Stepwise Mutations in a Nanobody Against an Alphaproteobacterial Transcriptional Regulator

The target is a transcriptional regulator from Alphaproteobacteria, and the binder is a nanobody; residues in both are numbered sequentially along the chains shown.

Target sequence: MRTTLSSLALLAGLLASAGLAHSARAAELVMLEQQGCEWCAMWHEQIGPIYPKTEEGRRAPLRQVDIHAPMPDDLSEIRSDHFTPTFVLVEDGVEIGRIRGYPGEDFFWGCWAGFWRIWTRPRRSEAPWRCRMRPHDS

Starting nanobody: QVQLVESGGGLVQPGGSLRLSCAASRSISNMPLVGWYRQAPGKERESVASHIGDDFIRYADSVKGRFTISRDNAKNTVYLQMNSLKPEDTAVYYCTTLDFEDGEFSWGQGTQVTVSS

Every structure here is a computer model, and every verdict on binding was computed from such models, not measured in a laboratory.

Step 1 was a single mutation in the first binding loop (CDR1) of the nanobody, Pro32Gln. The Pro32Gln variant was a drop, predicted to bind the target much worse, so the starting nanobody remained the working design. Pro32 had rested against the target's Ala113, Gly114 and Arg117. With Gln32, the model found no placement it could trust, so there are no new contacts to compare. A likely reason is that glutamine brings a polar group to a spot where a compact nonpolar side chain had sat.

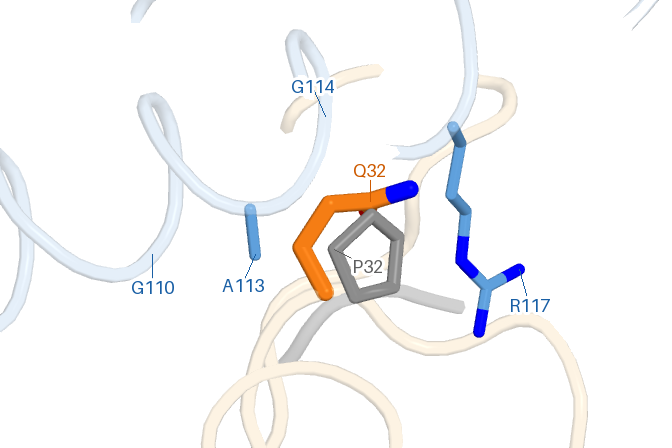
Close-up of Pro32Gln, with the old side chain in gray, the new one in orange, and target residues Gly110, Ala113, Gly114 and Arg117 in blue. Only one of the repeated predictions is pictured each time, with dashes for its possible hydrogen bonds; the text counts only contacts that most of the models share.

Step 2 moved to the second binding loop (CDR2), with Ile52Lys. The predicted interaction between the target and the Ile52Lys variant suffered badly, and the working design did not change. Ile52 had packed against the target's Asp106 and Trp109. Lys52 gave no reliable placement. Lysine's charge might have been expected to suit Asp106, but it probably sits poorly beside the large nonpolar surface of Trp109.

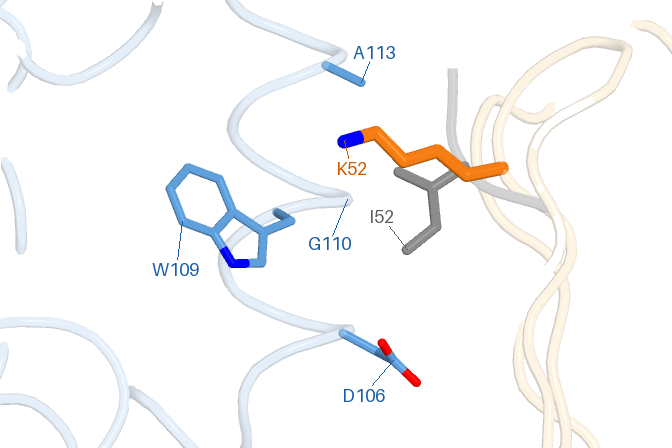
Close-up of Ile52Lys with target residues Asp106, Trp109, Gly110 and Ala113.

Step 3 combined Ile52Val in CDR2 with Phe105Ser in the third binding loop (CDR3). This pair was probably a much worse binder, by prediction, and was set aside. Val52 kept its contact with the target's Trp109 but lost Asp106. Phe105 had packed on Phe107, Cys131 and Met133, while its backbone hydrogen-bonded to Arg132 and Arg134. Ser105 lost Cys131, and its link to Arg134 now came from its side chain. Both new side chains are smaller, so less nonpolar surface was probably covered, though the pair does not show which change mattered more.

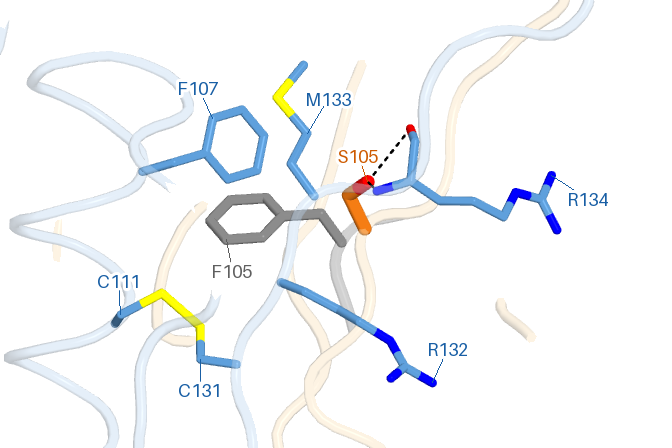
Close-up of Phe105Ser with target residues Phe107, Cys111, Cys131, Arg132, Met133 and Arg134.

Step 4 returned to CDR1 with Asn30Tyr. This variant was predicted to bind the target about as tightly as the working design, and with no gain it was not carried forward. The side chain of Asn30 had hydrogen-bonded to the target's Arg117 and Arg121, and its backbone also bonded to Arg117. Tyr30 kept only the backbone bond. The lost side-chain bonds therefore seem to have mattered little, or tyrosine made up for them in a way the contacts do not show.

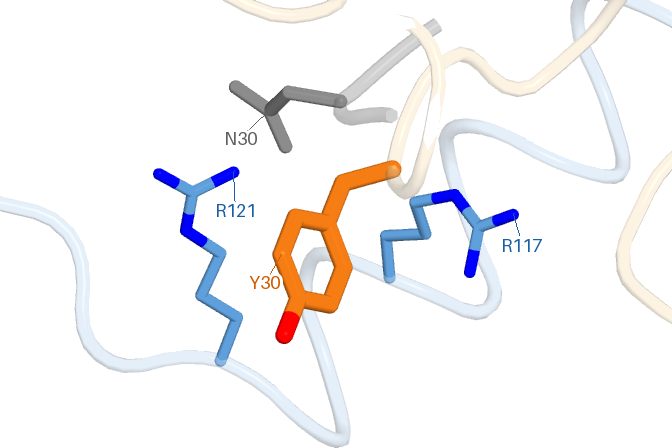
Close-up of Asn30Tyr with target residues Arg117 and Arg121.

Step 5 made three mutations together: Ser29Arg in CDR1, Ile52Phe in CDR2 and Phe105Tyr in CDR3. The triple variant was a drop, predicted to bind the target much worse, and the working design stayed as it was. Ser29 had come only slightly near the target's Arg117, while Ile52 and Phe105 had made the contacts already described. No trustworthy placement emerged for the variant. Arg29 would put a second positive charge near Arg117, which may have hurt, but three simultaneous changes cannot be told apart.

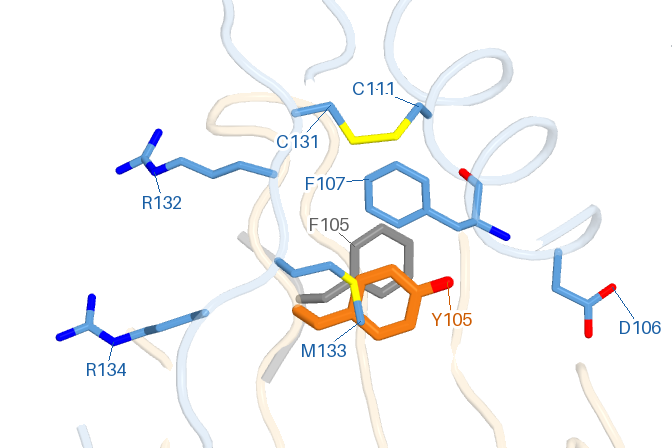
Close-up of Phe105Tyr, the variant laid onto the earlier design's pose, with target residues Asp106, Phe107, Cys111, Cys131, Arg132, Met133 and Arg134.

Step 6 paired Ser50Asn in CDR2 with Leu98Tyr in CDR3. The predicted interaction between the target and this double variant suffered badly, so neither mutation was kept. Ser50 had hydrogen-bonded to the target's Asp106, and Leu98 had packed against Gly110 and Cys131. The model could not place the variant reliably. Both replacements are larger than the originals, and tyrosine much more so, which suggests a problem of room, but the blame cannot be divided.

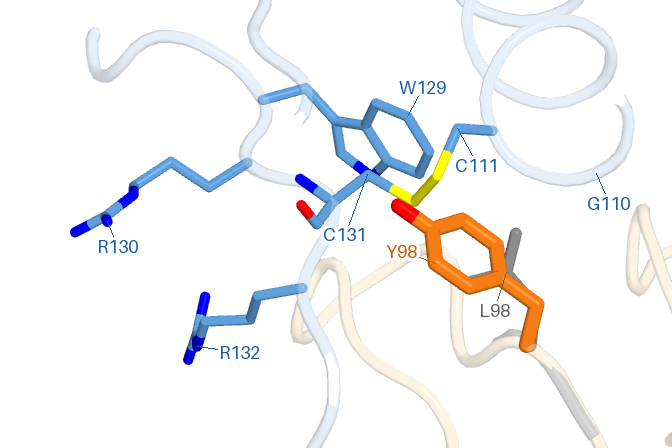
Close-up of Leu98Tyr, the variant laid onto the earlier design's pose, with target residues Gly110, Cys111, Trp129, Arg130, Cys131 and Arg132.

Step 7 tried Asn30Thr in CDR1. It was probably a much worse binder, by prediction, and was not adopted. Thr30 kept the backbone bond to the target's Arg117 and lost the side-chain bonds to Arg117 and Arg121, just as Tyr30 had. Elsewhere, the binder's Gln1 lost its hydrogen bond to Arg134, and Phe100 and Phe105 each gave up a contact. Since tyrosine lost the same bonds at no predicted cost, those bonds cannot explain the result, and the contacts leave the difference open.

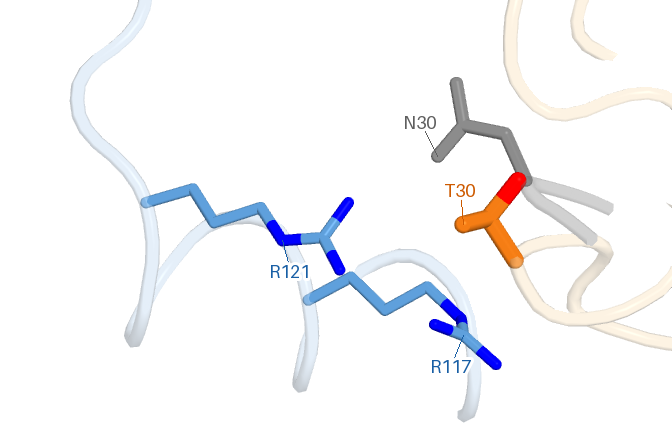
Close-up of Asn30Thr with target residues Arg117 and Arg121.

Step 8 combined Pro32Ser in CDR1 with Gly53Met in CDR2. This variant was predicted to bind the target far less tightly than the working design, which stayed in place. Pro32 had packed on the target's Ala113, Gly114 and Arg117, while Gly53 came only marginally close to Ala113. No dependable placement was found. Ser32, like Gln32 before it, puts a polar group where proline was nonpolar, though Met53 may have contributed too.

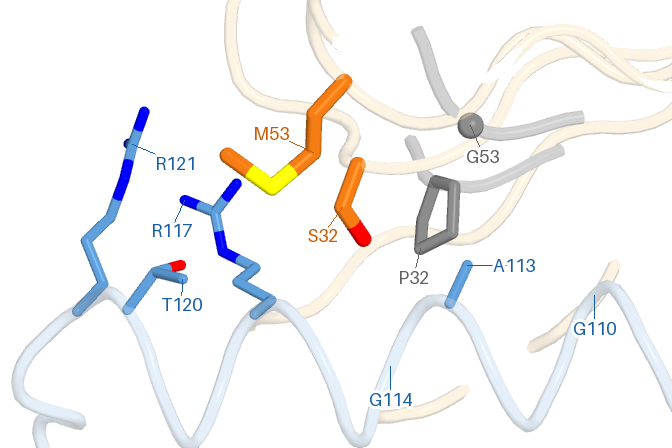
Close-up of Pro32Ser and Gly53Met with target residues Gly110, Ala113, Gly114, Arg117, Thr120 and Arg121.

Step 9 joined Met31Glu in CDR1 to Gly103Tyr in CDR3. The double variant was a drop, predicted to bind the target much worse, and was left behind. Met31 had lightly approached the target's Arg117, and the backbone of Gly103 had hydrogen-bonded to the backbone of Arg132. The model did not settle on a placement. Glu31 carries a charge opposite to that of Arg117, so the bulk of tyrosine in place of glycine is the likelier difficulty, but the pair does not prove it.

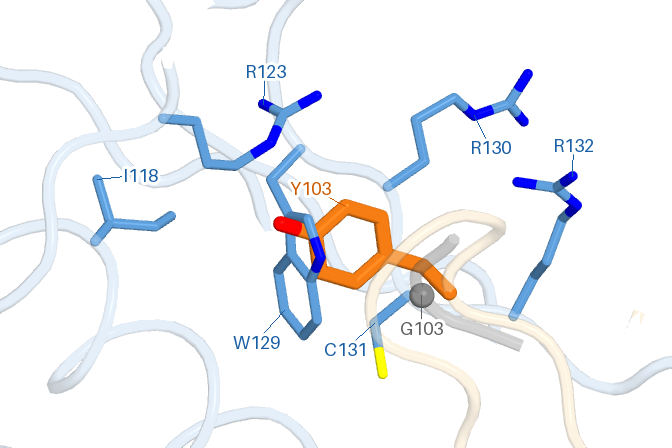
Close-up of Gly103Tyr, the variant laid onto the earlier design's pose, with target residues Ile118, Arg123, Trp129, Arg130, Cys131 and Arg132.

Step 10 went back to position 32 in CDR1, with Pro32Ile. The predicted interaction between the target and the Pro32Ile variant benefited, and it became the new working design. Ile32 kept the contact with the target's Arg117 and gained one with Trp129, while giving up Ala113 and Gly114. A few contacts made by other binder residues were lost as well. Isoleucine stays nonpolar, unlike glutamine and serine, and probably suits the broad ring surface of Trp129.

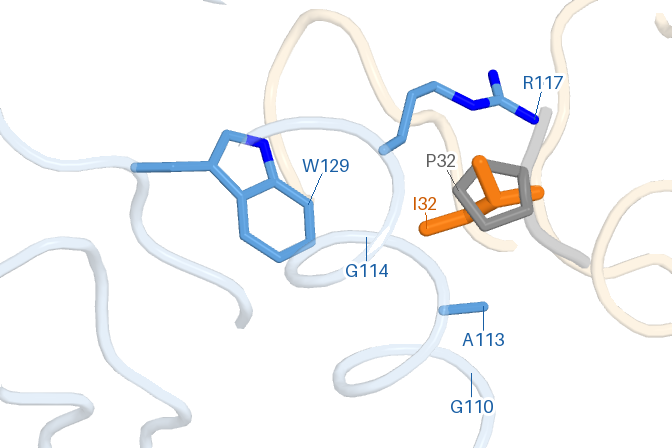
Close-up of Pro32Ile with target residues Gly110, Ala113, Gly114, Arg117 and Trp129.

Step 11 tested Phe100Tyr in CDR3. It was probably a much worse binder, by prediction, so Phe100 stayed in the working design. Phe100 had packed on the target's Gly114, Arg117, Ile118, Arg123 and Trp129, with its backbone hydrogen-bonded to Trp129. Tyr100 kept all of this except the contact with Ile118. Tyrosine is phenylalanine with a hydroxyl added, and that polar group is probably unwelcome near nonpolar Ile118.

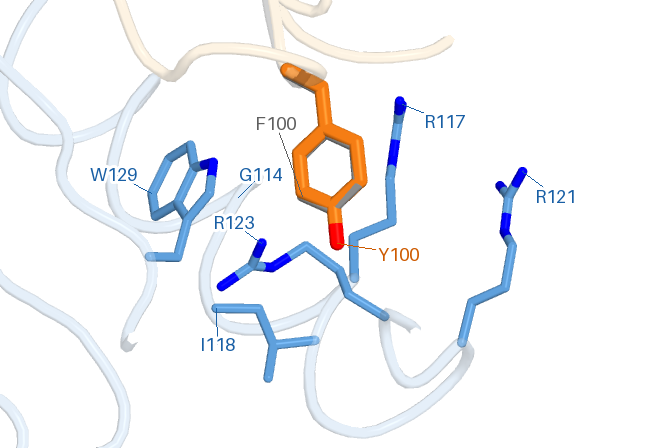
Close-up of Phe100Tyr with target residues Gly114, Arg117, Ile118, Arg121, Arg123 and Trp129.

Step 12 made three mutations: Ile32Leu in CDR1, Gly53Glu in CDR2 and Glu101Gln in CDR3. The triple variant was predicted to bind the target more tightly than the working design, and it took that place. Leu32 packed on the target's Ala113, Gly114, Arg117 and Trp129, combining the contacts of proline and isoleucine. Glu53 packed on Ala113 and formed a salt bridge with Arg117, a natural pairing of opposite charges. Position 101 had no steady contact before or after. The gain belongs to the set, not to any one member.

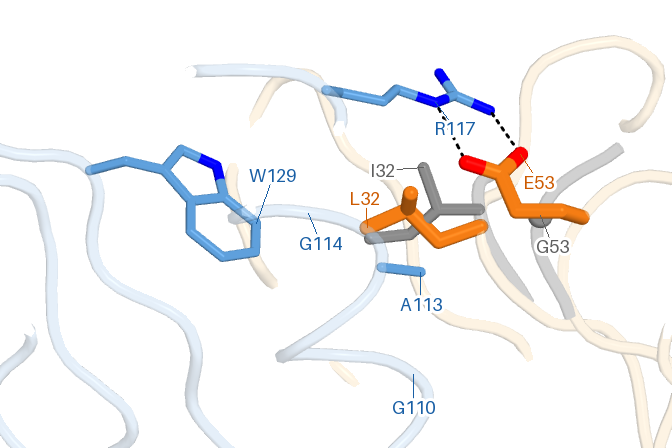
Close-up of Ile32Leu and Gly53Glu with target residues Gly110, Ala113, Gly114, Arg117 and Trp129.

Step 13 paired Ser50Arg in CDR2 with Phe100Tyr in CDR3. The pair was a drop, predicted to bind the target much worse, and was discarded. Ser50 had rested against the target's Asp106, and Phe100 against Gly114, Arg117, Ile118 and Trp129. No reliable placement resulted. Phe100Tyr had already been costly alone in the previous working design, so this step says little about Arg50.

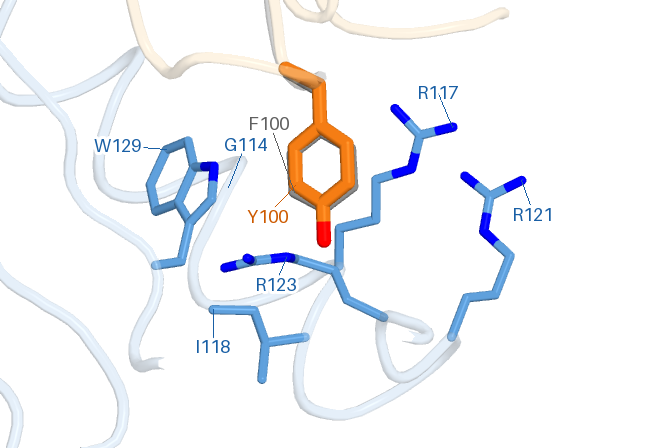
Close-up of Phe100Tyr with target residues Gly114, Arg117, Ile118, Arg121, Arg123 and Trp129.

Step 14 made Phe100Tyr alone in the current working design. The predicted interaction between the target and this variant suffered badly, and Phe100 was retained. Tyr100 again lost the target's Ile118 while keeping Gly114, Arg117 and Trp129, and the binder's Glu104 lost a salt bridge with Arg134. The repeat fits the earlier inference that the added hydroxyl suits this nonpolar patch poorly.

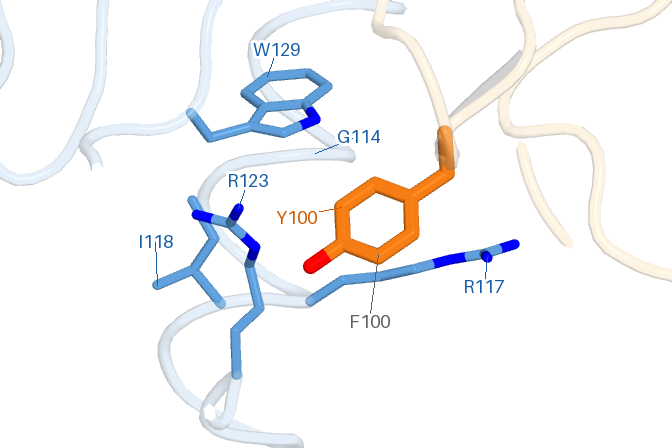
Close-up of Phe100Tyr with target residues Gly114, Arg117, Ile118, Arg123 and Trp129.

Step 15 combined Asn30Ser in CDR1 with Phe100Tyr in CDR3. It was probably a worse binder, by prediction, and the working design was unchanged. Ser30 kept the backbone bond to the target's Arg117. Tyr100 gained packing and a hydrogen bond with Arg121 but again lost Ile118. The new polar contact apparently did not repay the cost, though the part played by Ser30 is unknown.

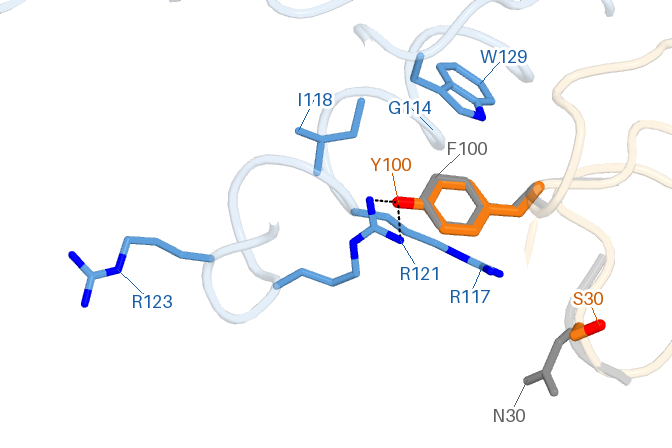
Close-up of Phe100Tyr and Asn30Ser with target residues Gly114, Arg117, Ile118, Arg121, Arg123 and Trp129.

Step 16 paired Leu98Ile with Phe105Tyr, both in CDR3. This variant was predicted to bind the target more tightly than the working design and replaced it. Leu98 had packed on the target's Gly110, Cys111 and Cys131; Ile98 packed on Phe107 and Gly110 instead. Tyr105 kept every contact of Phe105, including packing on Phe107 and Met133 and backbone bonds to Arg132 and Arg134. Tyrosine's aromatic ring probably preserves what serine could not, but the two mutations share the credit.

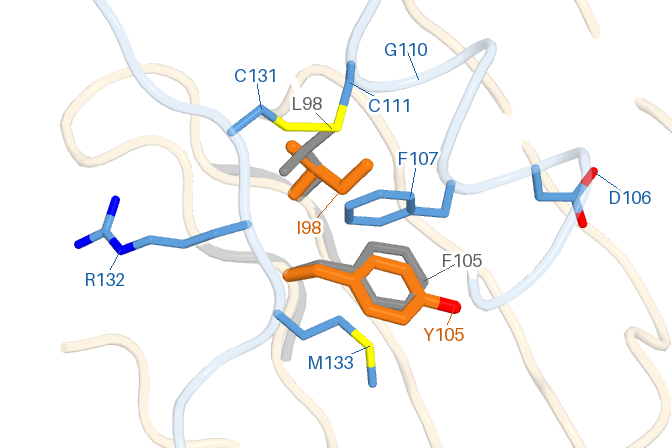
Close-up of Phe105Tyr and Leu98Ile with target residues Asp106, Phe107, Gly110, Cys111, Cys131, Arg132 and Met133.

Step 17 made three mutations: Leu32Phe and Leu33Pro in CDR1, and Ser106Ala in CDR3. The triple variant was a drop, predicted to bind the target much worse, and was not carried forward. Leu32 had packed on the target's Ala113, Gly114, Arg117 and Trp129, Leu33 on Asp106 and Gly110, and Ser106 had only grazed Arg134. The model gave no dependable placement. Proline's rigidity may have disturbed the loop, but the contacts cannot separate the three.

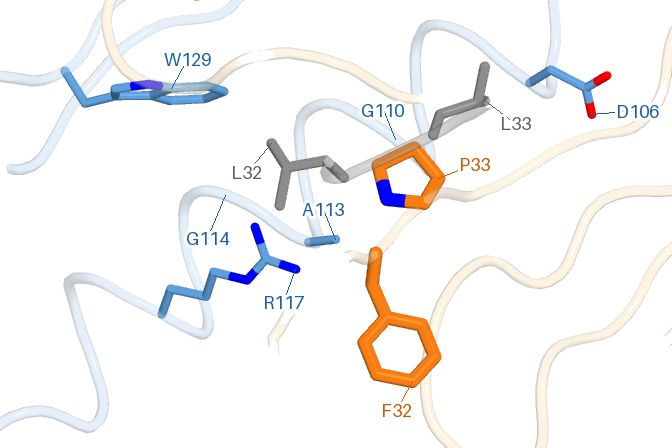
Close-up of Leu32Phe and Leu33Pro with target residues Asp106, Gly110, Ala113, Gly114, Arg117 and Trp129.

The best design overall was the one reached at step 16. It differs from the starting nanobody by Pro32Leu, Gly53Glu, Leu98Ile, Glu101Gln and Phe105Tyr, and is predicted to bind far better.

Final nanobody: QVQLVESGGGLVQPGGSLRLSCAASRSISNMLLVGWYRQAPGKERESVASHIEDDFIRYADSVKGRFTISRDNAKNTVYLQMNSLKPEDTAVYYCTTIDFQDGEYSWGQGTQVTVSS

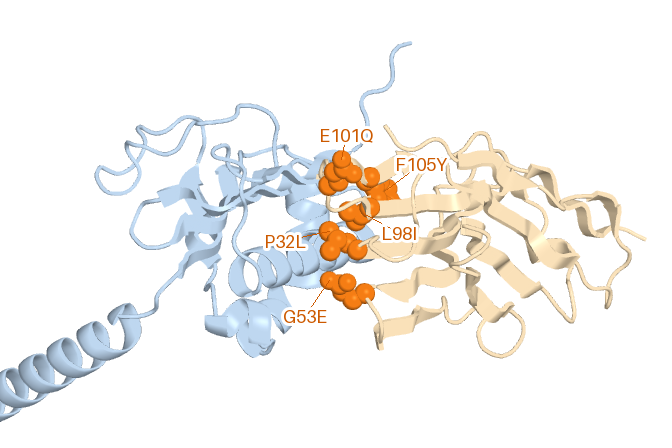
The whole final complex, with the target in pale blue, the binder in pale orange, and the side chains that differ from the start as orange spheres.

What the predictions favor at this target is a nonpolar core with charged partners around it. Position 32 favors a nonpolar, branched side chain: isoleucine improved on proline, and leucine was kept as part of a successful set. Glutamine failed there alone, and serine and phenylalanine failed in combinations. Position 100 favors phenylalanine, whose ring covers the target's Gly114, Arg117, Ile118 and Trp129; every variant with tyrosine there was predicted to be worse. Position 105 favors an aromatic ring against Phe107 and Met133. Tyrosine served in one pair but not in an earlier triple, so its own effect is unsettled. At position 98, isoleucine was kept and tyrosine was not, each alongside another change. At position 52, isoleucine is the safe choice, since lysine failed alone and valine and phenylalanine failed in company.

The target's charges also need partners. Arg117 is met by Glu53, and Arg132 by Glu104. Asp106 is met by Arg58, with hydrogen bonds from Ser47 and Ser50. Of these, only positions 50 and 53 were varied, so the value of the others is inferred from the modelled contacts. Position 30 is harder to read: tyrosine was neutral and threonine much worse, though both kept the same backbone bond.

The changes to avoid are polar or charged side chains in the nonpolar core, above all at positions 32, 52 and 100. Bulky replacements at positions 98 and 103 also look risky, though neither was tested alone.